Target, restriction endonuclease subunit S from Bacilli (possibly one domain of it): MFLKNVNKHYNLGKDTYTWEQRKLVSMTNYKNGKGHEDKQSTIGKFELINLNSISISGGLKHSGKFIDEADDTLQKDDLVMILSDVGHGDLLGRVALIPEDDRFVLNQRVALLRPNATADPQFLFSYINAHQYYFKAQGAGMSQLNISKGSVENFISFVPIIEEQKKIGTFFKQLDNTITLLQRE
Binder, the starting 65-residue minibinder: RKKLLKELLEKGQEVLEVAKEEEEKFEKEKDKLSPEEVKNIRSAIKTIFKMIEKAFNQIEKELKK

Computed backbone of the complex, before any changes:
């Protein structure tokens, strides 16, 4: 029940939009990455997304690892999430957005979260990174902390309808682009 | 530069108004929700406001340069 869209309840007199309580599993398609150790190199056609690809601030970094052939590639606006941290868990659940189609391949210990039509990628990017404390709390292990597919998929969000997600996401995207440009000057 | 930052402020104000409207709707309807749901929704709304506030602070810093 609470995983369903509850907006427009009884049309109480106006265009009333409510925020929806949703699990991440209802907003994305989840896929684990796989290892490429026997095929990777310092040059190649596709850049690997690994644990070094995602900064603590949620930015995408260059991994420096590549492969020439892949069955699956990542698409623009895919979210990629760190599932393992050998430190104190501050990287667990950090996400980055993929900037273009068919340039990146998902490696092990990172997950793909591909937004469906009910979720705006930029909104999810900002929202998930703002809730990193949840993913850190889900970490399990001793020397290497890991979060499970279940912990990721069961993350409960409270999100506006898609049209408002897009407005919020567009604002944060434009802010990030503008600040980045001005800081380079 | 200054024009671009002012346009961002205007867009940010629109986002803030959306968030305020959703907070008001939540406060009117919260008694229909479990305590855990109320807690989660308040946390989500507070997070959105914090994100917007941080954005305004960044824009204001750039405008003062």
């Amino acid at each position: 029940m609470f995983l369903k869209n509850v907006n427009k309840h009884y049309n109480l007199g106006k265009d009333t939009y409510t925020w929806e309580q949703r699990k991440l599993v209802s907003m994305t398609n989840y896929k684990n990455g796989k290892g490429h150790e026997d095929k990777q190199s310092t040059i190649g056609k596709f850049e690997l997304i690994n644990l070094n690809s995602i900064s603590i601030s949620g930015g995408l970094k260059h991994s420096g690892k590549f492969i020439d052939e892949a069955d699956d590639t990542l698409q623009k606006d895919d979210l990629v999430m760190i599932l393992s941290d050998v430190g104190h868990g501050d990287l667990l659940g950090r996400v980055a957005l993929i900037p273009e189609d068919d340039r990146f391949v998902l490696n092990q210990r990172v997950a793909l979260l591909r937004p469906n039509a009910t979720a705006d990628p930029q909104f999810l990017f900002s929202y998930i990174n703002a809730h990193q404390y949840y993913f850190k709390a889900q970490g399990a292990g001793m020397s290497q902390l890991n979060i499970s597919k279940g912990s990721v998929e069961n993350f409960i969000s409270f999100v506006p309808i898609i049209e408002e997600q897009k407005k919020i996401g567009t604002f944060f995207k434009q802010l990030d682009n503008t600040i980045t440009l001005l800081q380079r000057e | 530069r200054k024009k671009l930052l002012k346009e961002l402020l205007e867009k940010g104000q629109e986002v803030l108004e959306v968030a305020k409207e959703e907070e008001e709707k939540f406060e009117k309807e919260k008694d229909k929700l479990s305590p855990e749901e109320v807690k989660n929704i308040r946390s989500a709304i507070k997070t959105i406001f914090k994100m917007i506030e941080k954005a305004f602070n960044q824009i204001e810093k750039e405008l003062k340069k």

The S subunit is the part of a type I restriction enzyme that recognizes the DNA sequence. The binder lays two helices against it. Near its start, helix 1 meets the target's helical residues Q174, L175, T178 and L182; further along, it passes I168, F171 and E164 and reaches T16, Y17, T18 and W19. Helix 2 runs from the target's F158 and W19, past Y127, S126, A130 and H131, to F171, F172, L175, I179 and L182. The site is mostly greasy and aromatic, with an acid, E164, at its edge.

Structures and outcomes here are all computed by a structure prediction model; nobody has measured binding. Each step is compared with the parent sequence, the best design up to that point.

### Step 1: E22A

As for E22A, the binder ends up binding far better, by prediction, and the change joins the parent sequence. In helix 1, E22 touches the target's T18 and W19, hydrogen-bonds to W19, and sits close to E164, another acid. A22 keeps only the W19 contact. Removing the repulsion between two negative charges probably outweighs the lost hydrogen bond.

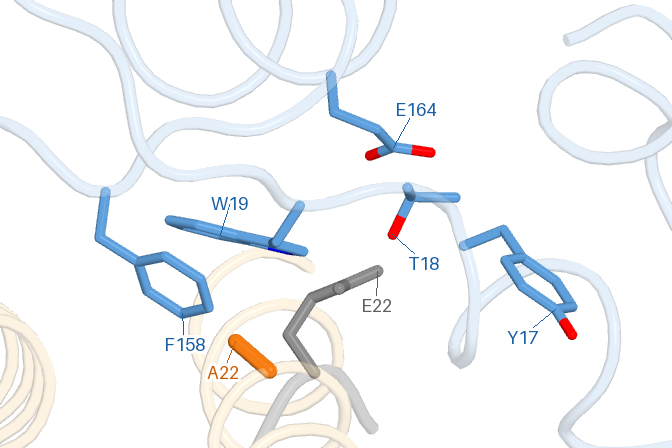
Close-up of E22A, with the old side chain gray, the new one orange, and the target's Y17, T18, W19, F158 and E164 blue. Throughout, dashed lines are the polar contacts of just the one model drawn; the text goes by what most predictions agree on, which may be fewer bonds.

### Step 2: E14D

The E14D variant is thought to leave this binder about as able to bind the target as before, so the parent sequence keeps E14. This helix 1 residue has no steady contact with the target, and neither does D14. Both side chains are acidic and differ only in length, which likely matters little where nothing is touched.

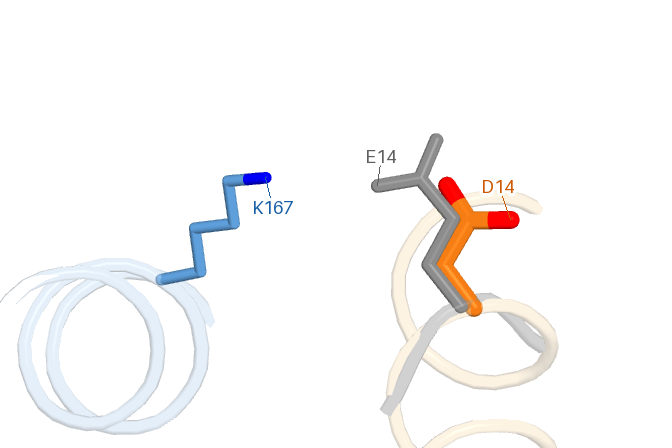
Close-up of E14D near the target's K167.

### Step 3: L8F

The L8F variant showed strongly reduced binding to the target in the prediction, and L8 stays. L8, in helix 1, rests on the target's F171, Q174, L175 and T178. F8 keeps F171 and L175 but loses the other two. Elsewhere, L5 leaves L182, V18 leaves W19, and S43 loses its hydrogen bond to Y133, while K25 gains contacts with D15. The larger ring may be too bulky for this spot.

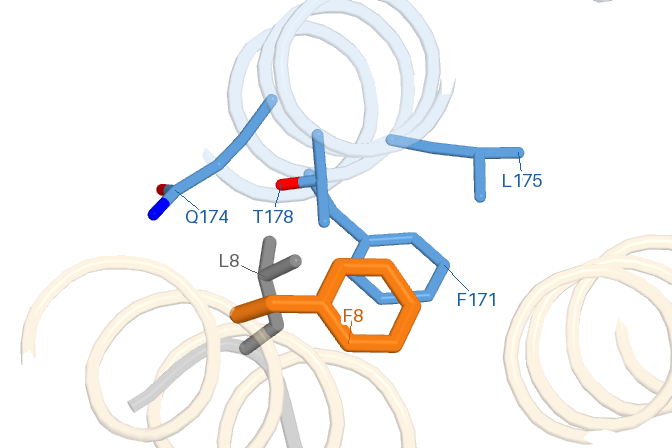
Close-up of L8F against the target's F171, Q174, L175 and T178.

### Step 4: E14L

Predicted binding affinity following E14L turns out about unchanged, and E14 is kept. The change replaces a charged side chain with a greasy one, yet L14 finds no steady partner on the target, just like E14. With no surface to cover, the new side chain probably has little to contribute.

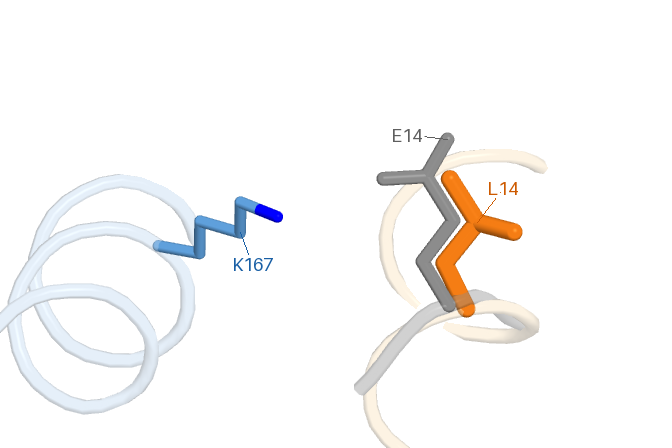
Close-up of E14L near the target's K167.

### Step 5: A22V + I48L

Provided A22V + I48L is present, the binder's hold on the target is expected to loosen, and neither change is kept. V22, in helix 1, touches the target's F158 as well as W19. In helix 2, I48 sits on W19 and Y127, and L48 keeps only W19. The model also adds a hydrogen bond from N40 to Q21 and a contact between A44 and F158. The lost Y127 contact may count against the pair, but the two changes cannot be separated.

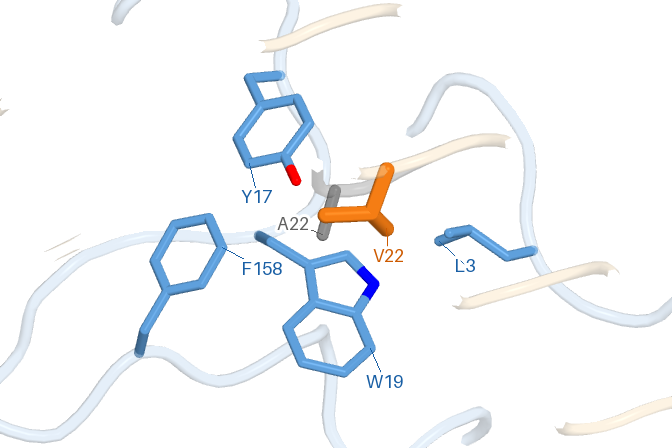
Close-up of A22V with the target's L3, Y17, W19 and F158.

### Step 6: S43N + A55F

S43N + A55F, compared with the parent sequence, is predicted to reduce affinity for the target sharply, so both are dropped. Both positions are in helix 2. S43 hydrogen-bonds to the target's Y133, whereas N43 is only loosely near it. A55 is a small residue on F171; F55 spreads over F171, F172 and L175, while L8 loses F171. The bulky ring may displace its neighbors, though the lost hydrogen bond could matter too, and nothing here isolates either.

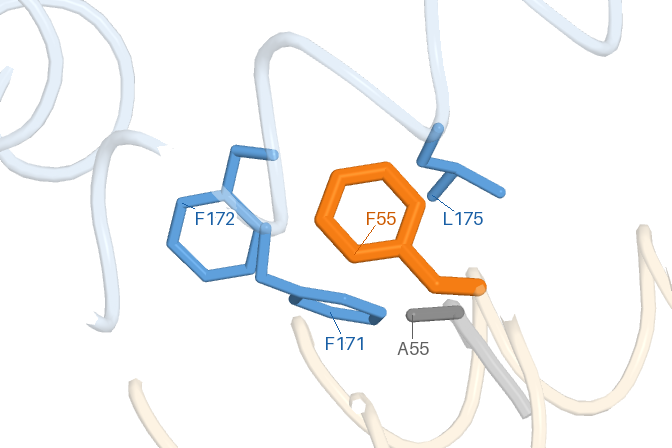
Close-up of A55F against the target's F171, F172 and L175.

### Step 7: A22G + E36K

As for A22G + E36K, the binder ends up binding better, by prediction, and both changes are carried forward. G22 has no side chain and only grazes the target's W19 and F158. K36, in helix 2, makes no steady contact, as E36 made none. Nearby, E21 now rests on Y17 and E37 hydrogen-bonds to Q21. Those new contacts may help, but the credit cannot be divided between the two changes.

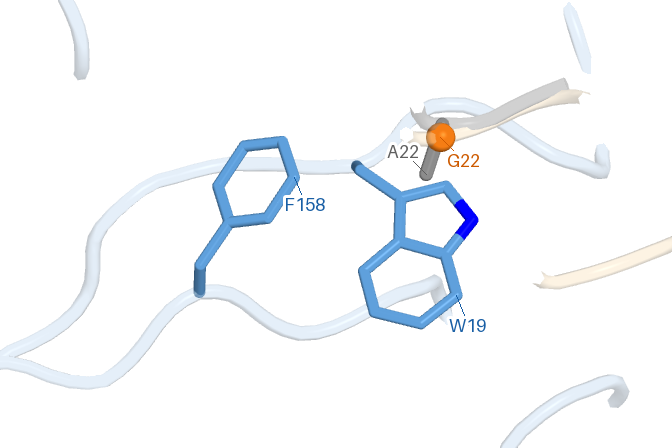
Close-up of A22G beside the target's W19 and F158.

### Step 8: V18M + K25I

The V18M + K25I variant is thought to leave this binder better able to bind the target, and both changes enter the parent sequence. In helix 1, V18 touches the target's Y17, W19 and E164. M18 instead covers E164, K167 and I168, and the backbone hydrogen bond to W19 persists. K25 touches T18, while I25 settles on Y17 and W19. E21 swaps its Y17 contact for a hydrogen bond to T18, though it now sits near the like-charged E164. Exchanging a charged side chain for a greasy one beside two aromatics plausibly helps, but the pair was tested only together.

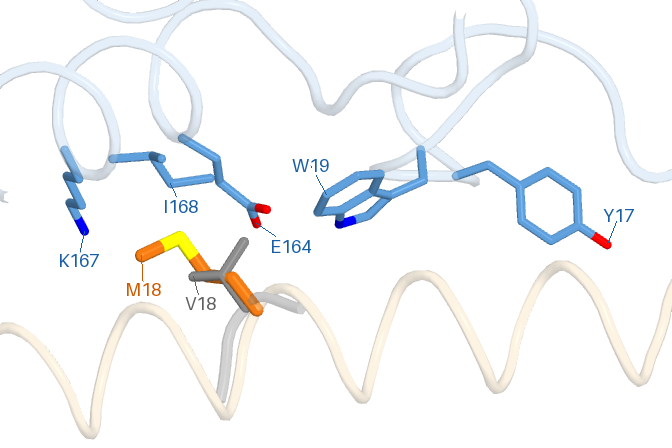
Close-up of V18M with the target's Y17, W19, E164, K167 and I168.

### Step 9: M18V + G22E

The M18V + G22E variant showed strongly reduced binding to the target in the prediction, so M18 and G22 remain. Both changes restore residues of the starting binder. V18 touches only the target's W19, losing E164, K167, I168 and the backbone hydrogen bond. E22 gains contacts with T18, W19 and F158, and its side chain hydrogen-bonds to the backbone of W19. The shorter V18 gives up much of the surface M18 covered, a likely part of the cost, but the share due to E22 is unknown.

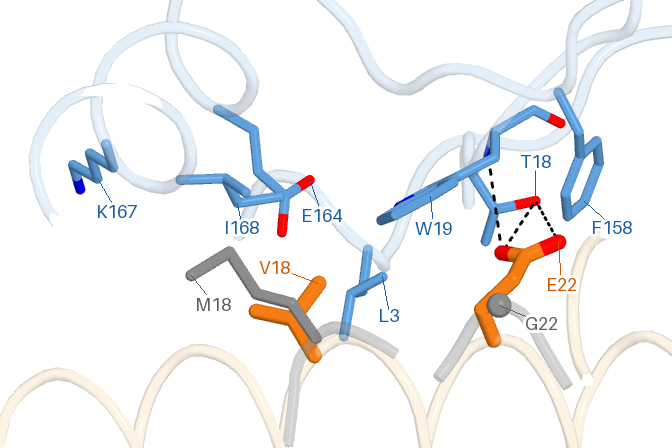
Close-up of M18V and G22E with the target's L3, T18, W19, F158, E164, K167 and I168.

### Step 10: A19N

Predicted binding affinity following A19N turns out lower, and A19 stays. A19, in helix 1, lies lightly against the target's W19; N19 lies lightly against I168 instead, and the whole binder shifts. Hydrogen bonds from K11 to Q174, M18 to W19 and E21 to T18 disappear, while I25 and F26 reach L12 and E37 reaches Y10. A larger, polar side chain probably fits poorly in this close, greasy spot.

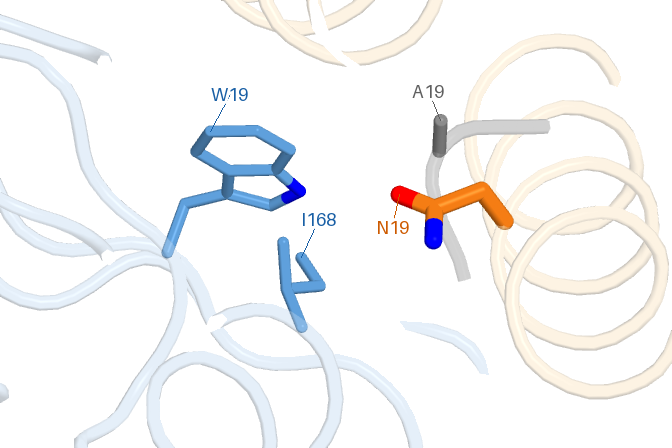
Close-up of A19N near the target's W19 and I168.

### Step 11: I25L

Provided I25L is present, the binder's hold on the target is expected to stay about the same, and I25 is retained. L25, in helix 1, rests on the target's Y17 and W19 exactly as I25 does, although E21 loses its hydrogen bond to T18. The two side chains are equally greasy and equal in size, which likely explains the tie.

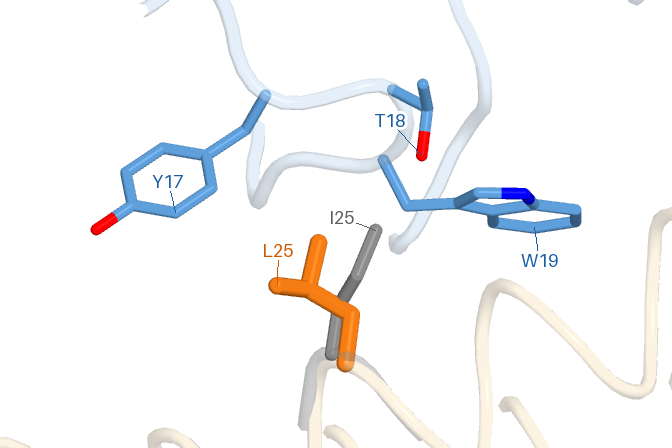
Close-up of I25L against the target's Y17, T18 and W19.

### Step 12: L5M + E29G

L5M + E29G, compared with the parent sequence, is predicted to reduce affinity for the target sharply, and neither is kept. Both lie in helix 1. L5 rests on the target's L182, while M5 moves to T178 and I179, and L4 also reaches T178. E29 touches Y17 and hydrogen-bonds to it; G29 loses both and is only loosely near F2. Losing a polar partner for Y17 may be costly, but the share due to L5M is unresolved.

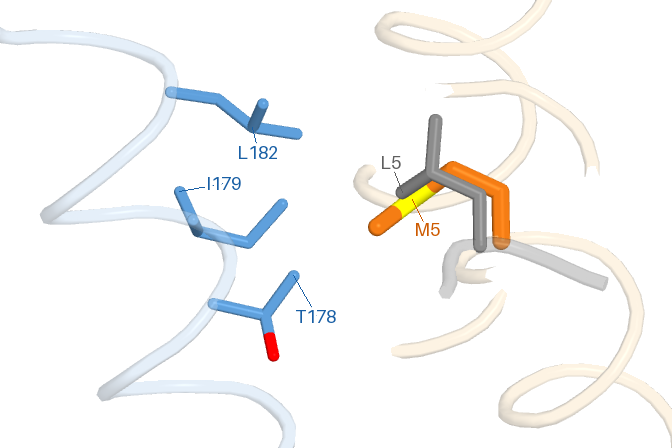
Close-up of L5M with the target's T178, I179 and L182.

### Step 13: K11H

As for K11H, the binder ends up binding about as well as before, by prediction, and K11 stays. K11, in helix 1, hydrogen-bonds to the target's Q174. H11 keeps that bond and also rests on F171. Either polar side chain can apparently serve Q174, and the added aromatic contact brings no visible gain.

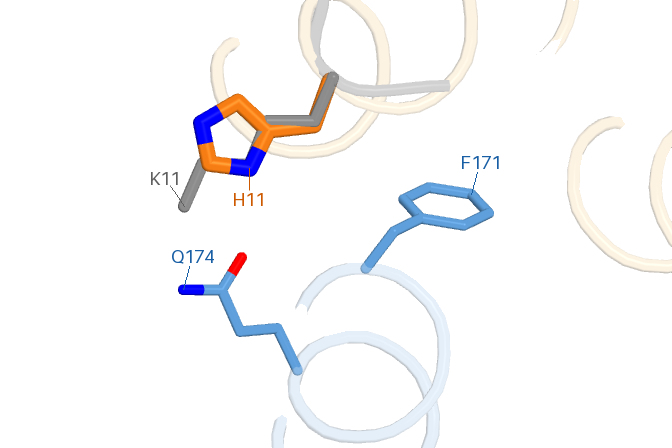
Close-up of K11H with the target's F171 and Q174.

### Step 14: I41F

The I41F variant is thought to leave this binder about as able to bind the target as before, and I41 is kept. I41, in helix 2, touches the target's Q21 and F158; F41 touches W19 and F158. The binder shifts, losing hydrogen bonds from K11, M18 and E21 but gaining a salt bridge from R1 to E185, plus contacts from I25 to T18 and E37 to F158. These gains and losses may roughly cancel.

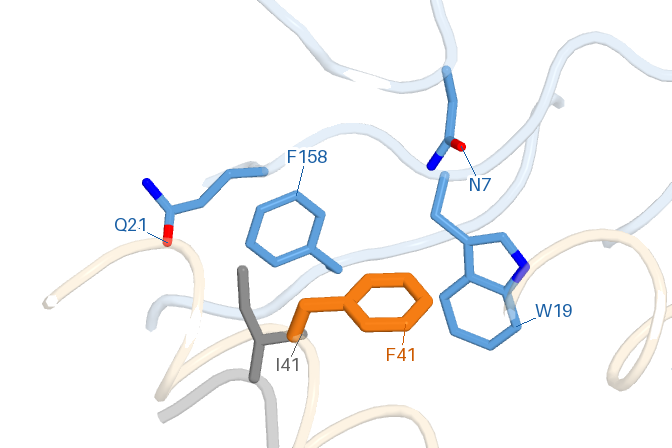
Close-up of I41F with the target's N7, W19, Q21 and F158.

### Step 15: E37H + T47S

The E37H + T47S variant showed reduced binding to the target in the prediction, so both changes are dropped. In helix 2, E37 hydrogen-bonds to the target's Q21, while H37 merely rests on it. T47 touches A130 and H131 and hydrogen-bonds to Y133; the smaller S47 loses only A130. Hydrogen bonds from K11 to Q174 and S43 to Y133 also vanish. These losses together may explain the drop, but the two changes are not separated.

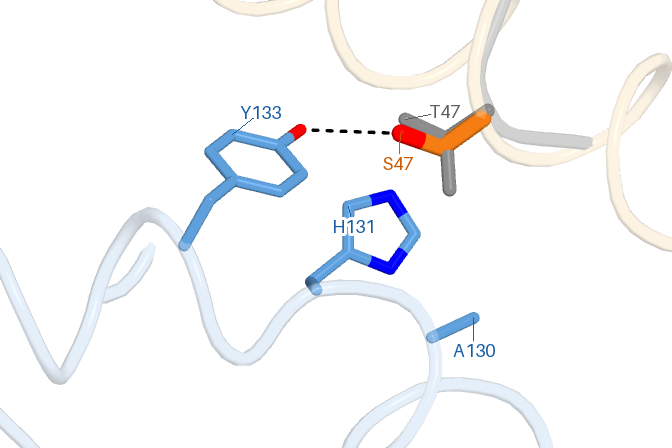
Close-up of T47S with the target's A130, H131 and Y133.

### Step 16: V15W

Predicted binding affinity following V15W turns out far lower, and V15 stays. V15, in helix 1, sits on the target's I168 and F171. W15 keeps both and adds F172, while R1 gains a salt bridge with E185. But M18 leaves K167 and E21 loses its hydrogen bond to T18. The much larger side chain probably crowds the helix, so extra contact is no benefit here.

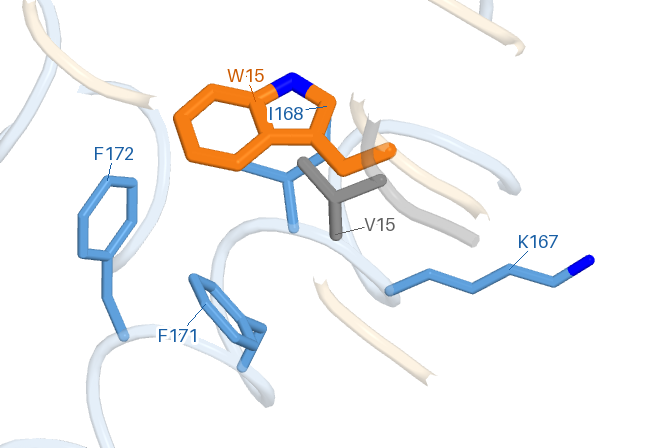
Close-up of V15W against the target's K167, I168, F171 and F172.

### Step 17: M18I + E37Q

Provided M18I + E37Q is present, the binder's hold on the target is expected to stay about the same, and the parent sequence stands. I18, in helix 1, keeps every contact of M18, including the backbone hydrogen bond to the target's W19, and adds W19 packing. Q37, in helix 2, loses the hydrogen bond to Q21. E14 gains a salt bridge with K167. Similar greasy cover at position 18 may account for much of the tie, though one change could mask the other.

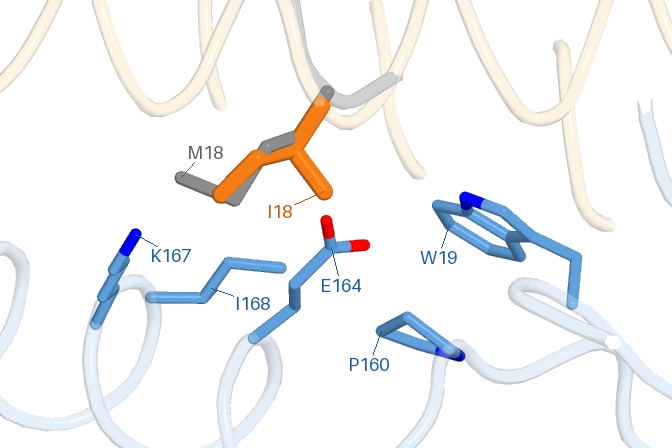
Close-up of M18I with the target's W19, P160, E164, K167 and I168.

### What this target wants from a binder

The best design overall is the parent sequence as it stood after step 8, with V18M, E22G, K25I and E36K relative to the start: RKKLLKELLEKGQEVLEMAKEGEEIFEKEKDKLSPKEVKNIRSAIKTIFKMIEKAFNQIEKELKK

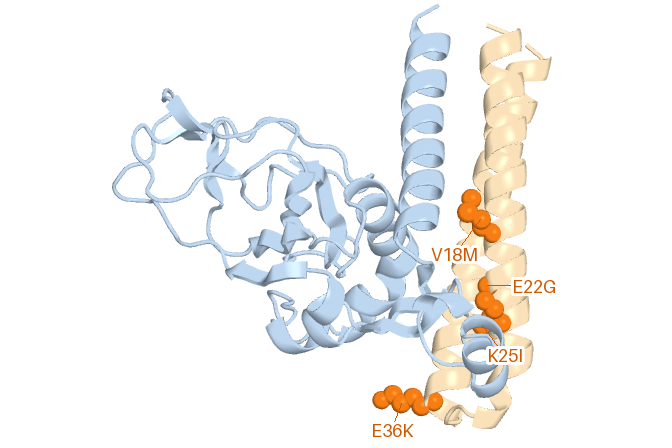
The whole final complex, with the target pale blue, the binder pale orange, and the side chains that differ from the start shown as orange spheres.

The predictions favor a greasy helix 1 face of fitted size. L8 and V15 cover the target's F171 and its neighbors, and larger aromatics there are predicted to cost a lot. L5 covers L182, though its replacement was tried only alongside the loss of E29. Position 18 suits methionine or isoleucine, which reach E164, K167 and I168. Position 25 suits isoleucine or leucine against Y17 and W19.

Where helix 1 passes W19 and E164, small and uncharged looks best. Replacing the acid at 22 with alanine gives a large predicted gain by itself; glycine does well too, but arrived with E36K. Position 19 also favors alanine over asparagine.

On helix 2, I41, I45 and I48 cover F158, W19 and Y127, M51 covers S126, A130 and F172, and A55 and I59 lie along F171. Phenylalanine is tolerated at 41, but at 55 it appears only in a losing pair. S43 and T47 offer hydrogen bonds to Y133, and E29 on helix 1 offers one to Y17; keeping them is prudent, though no change there was tested alone. Lysine or histidine serves Q174 from position 11, and position 14 tolerates acid or leucine.

The main things to avoid are an acid at position 22 near E164, oversized rings at 8 and 15, and the assumption that more contacts mean tighter predicted binding.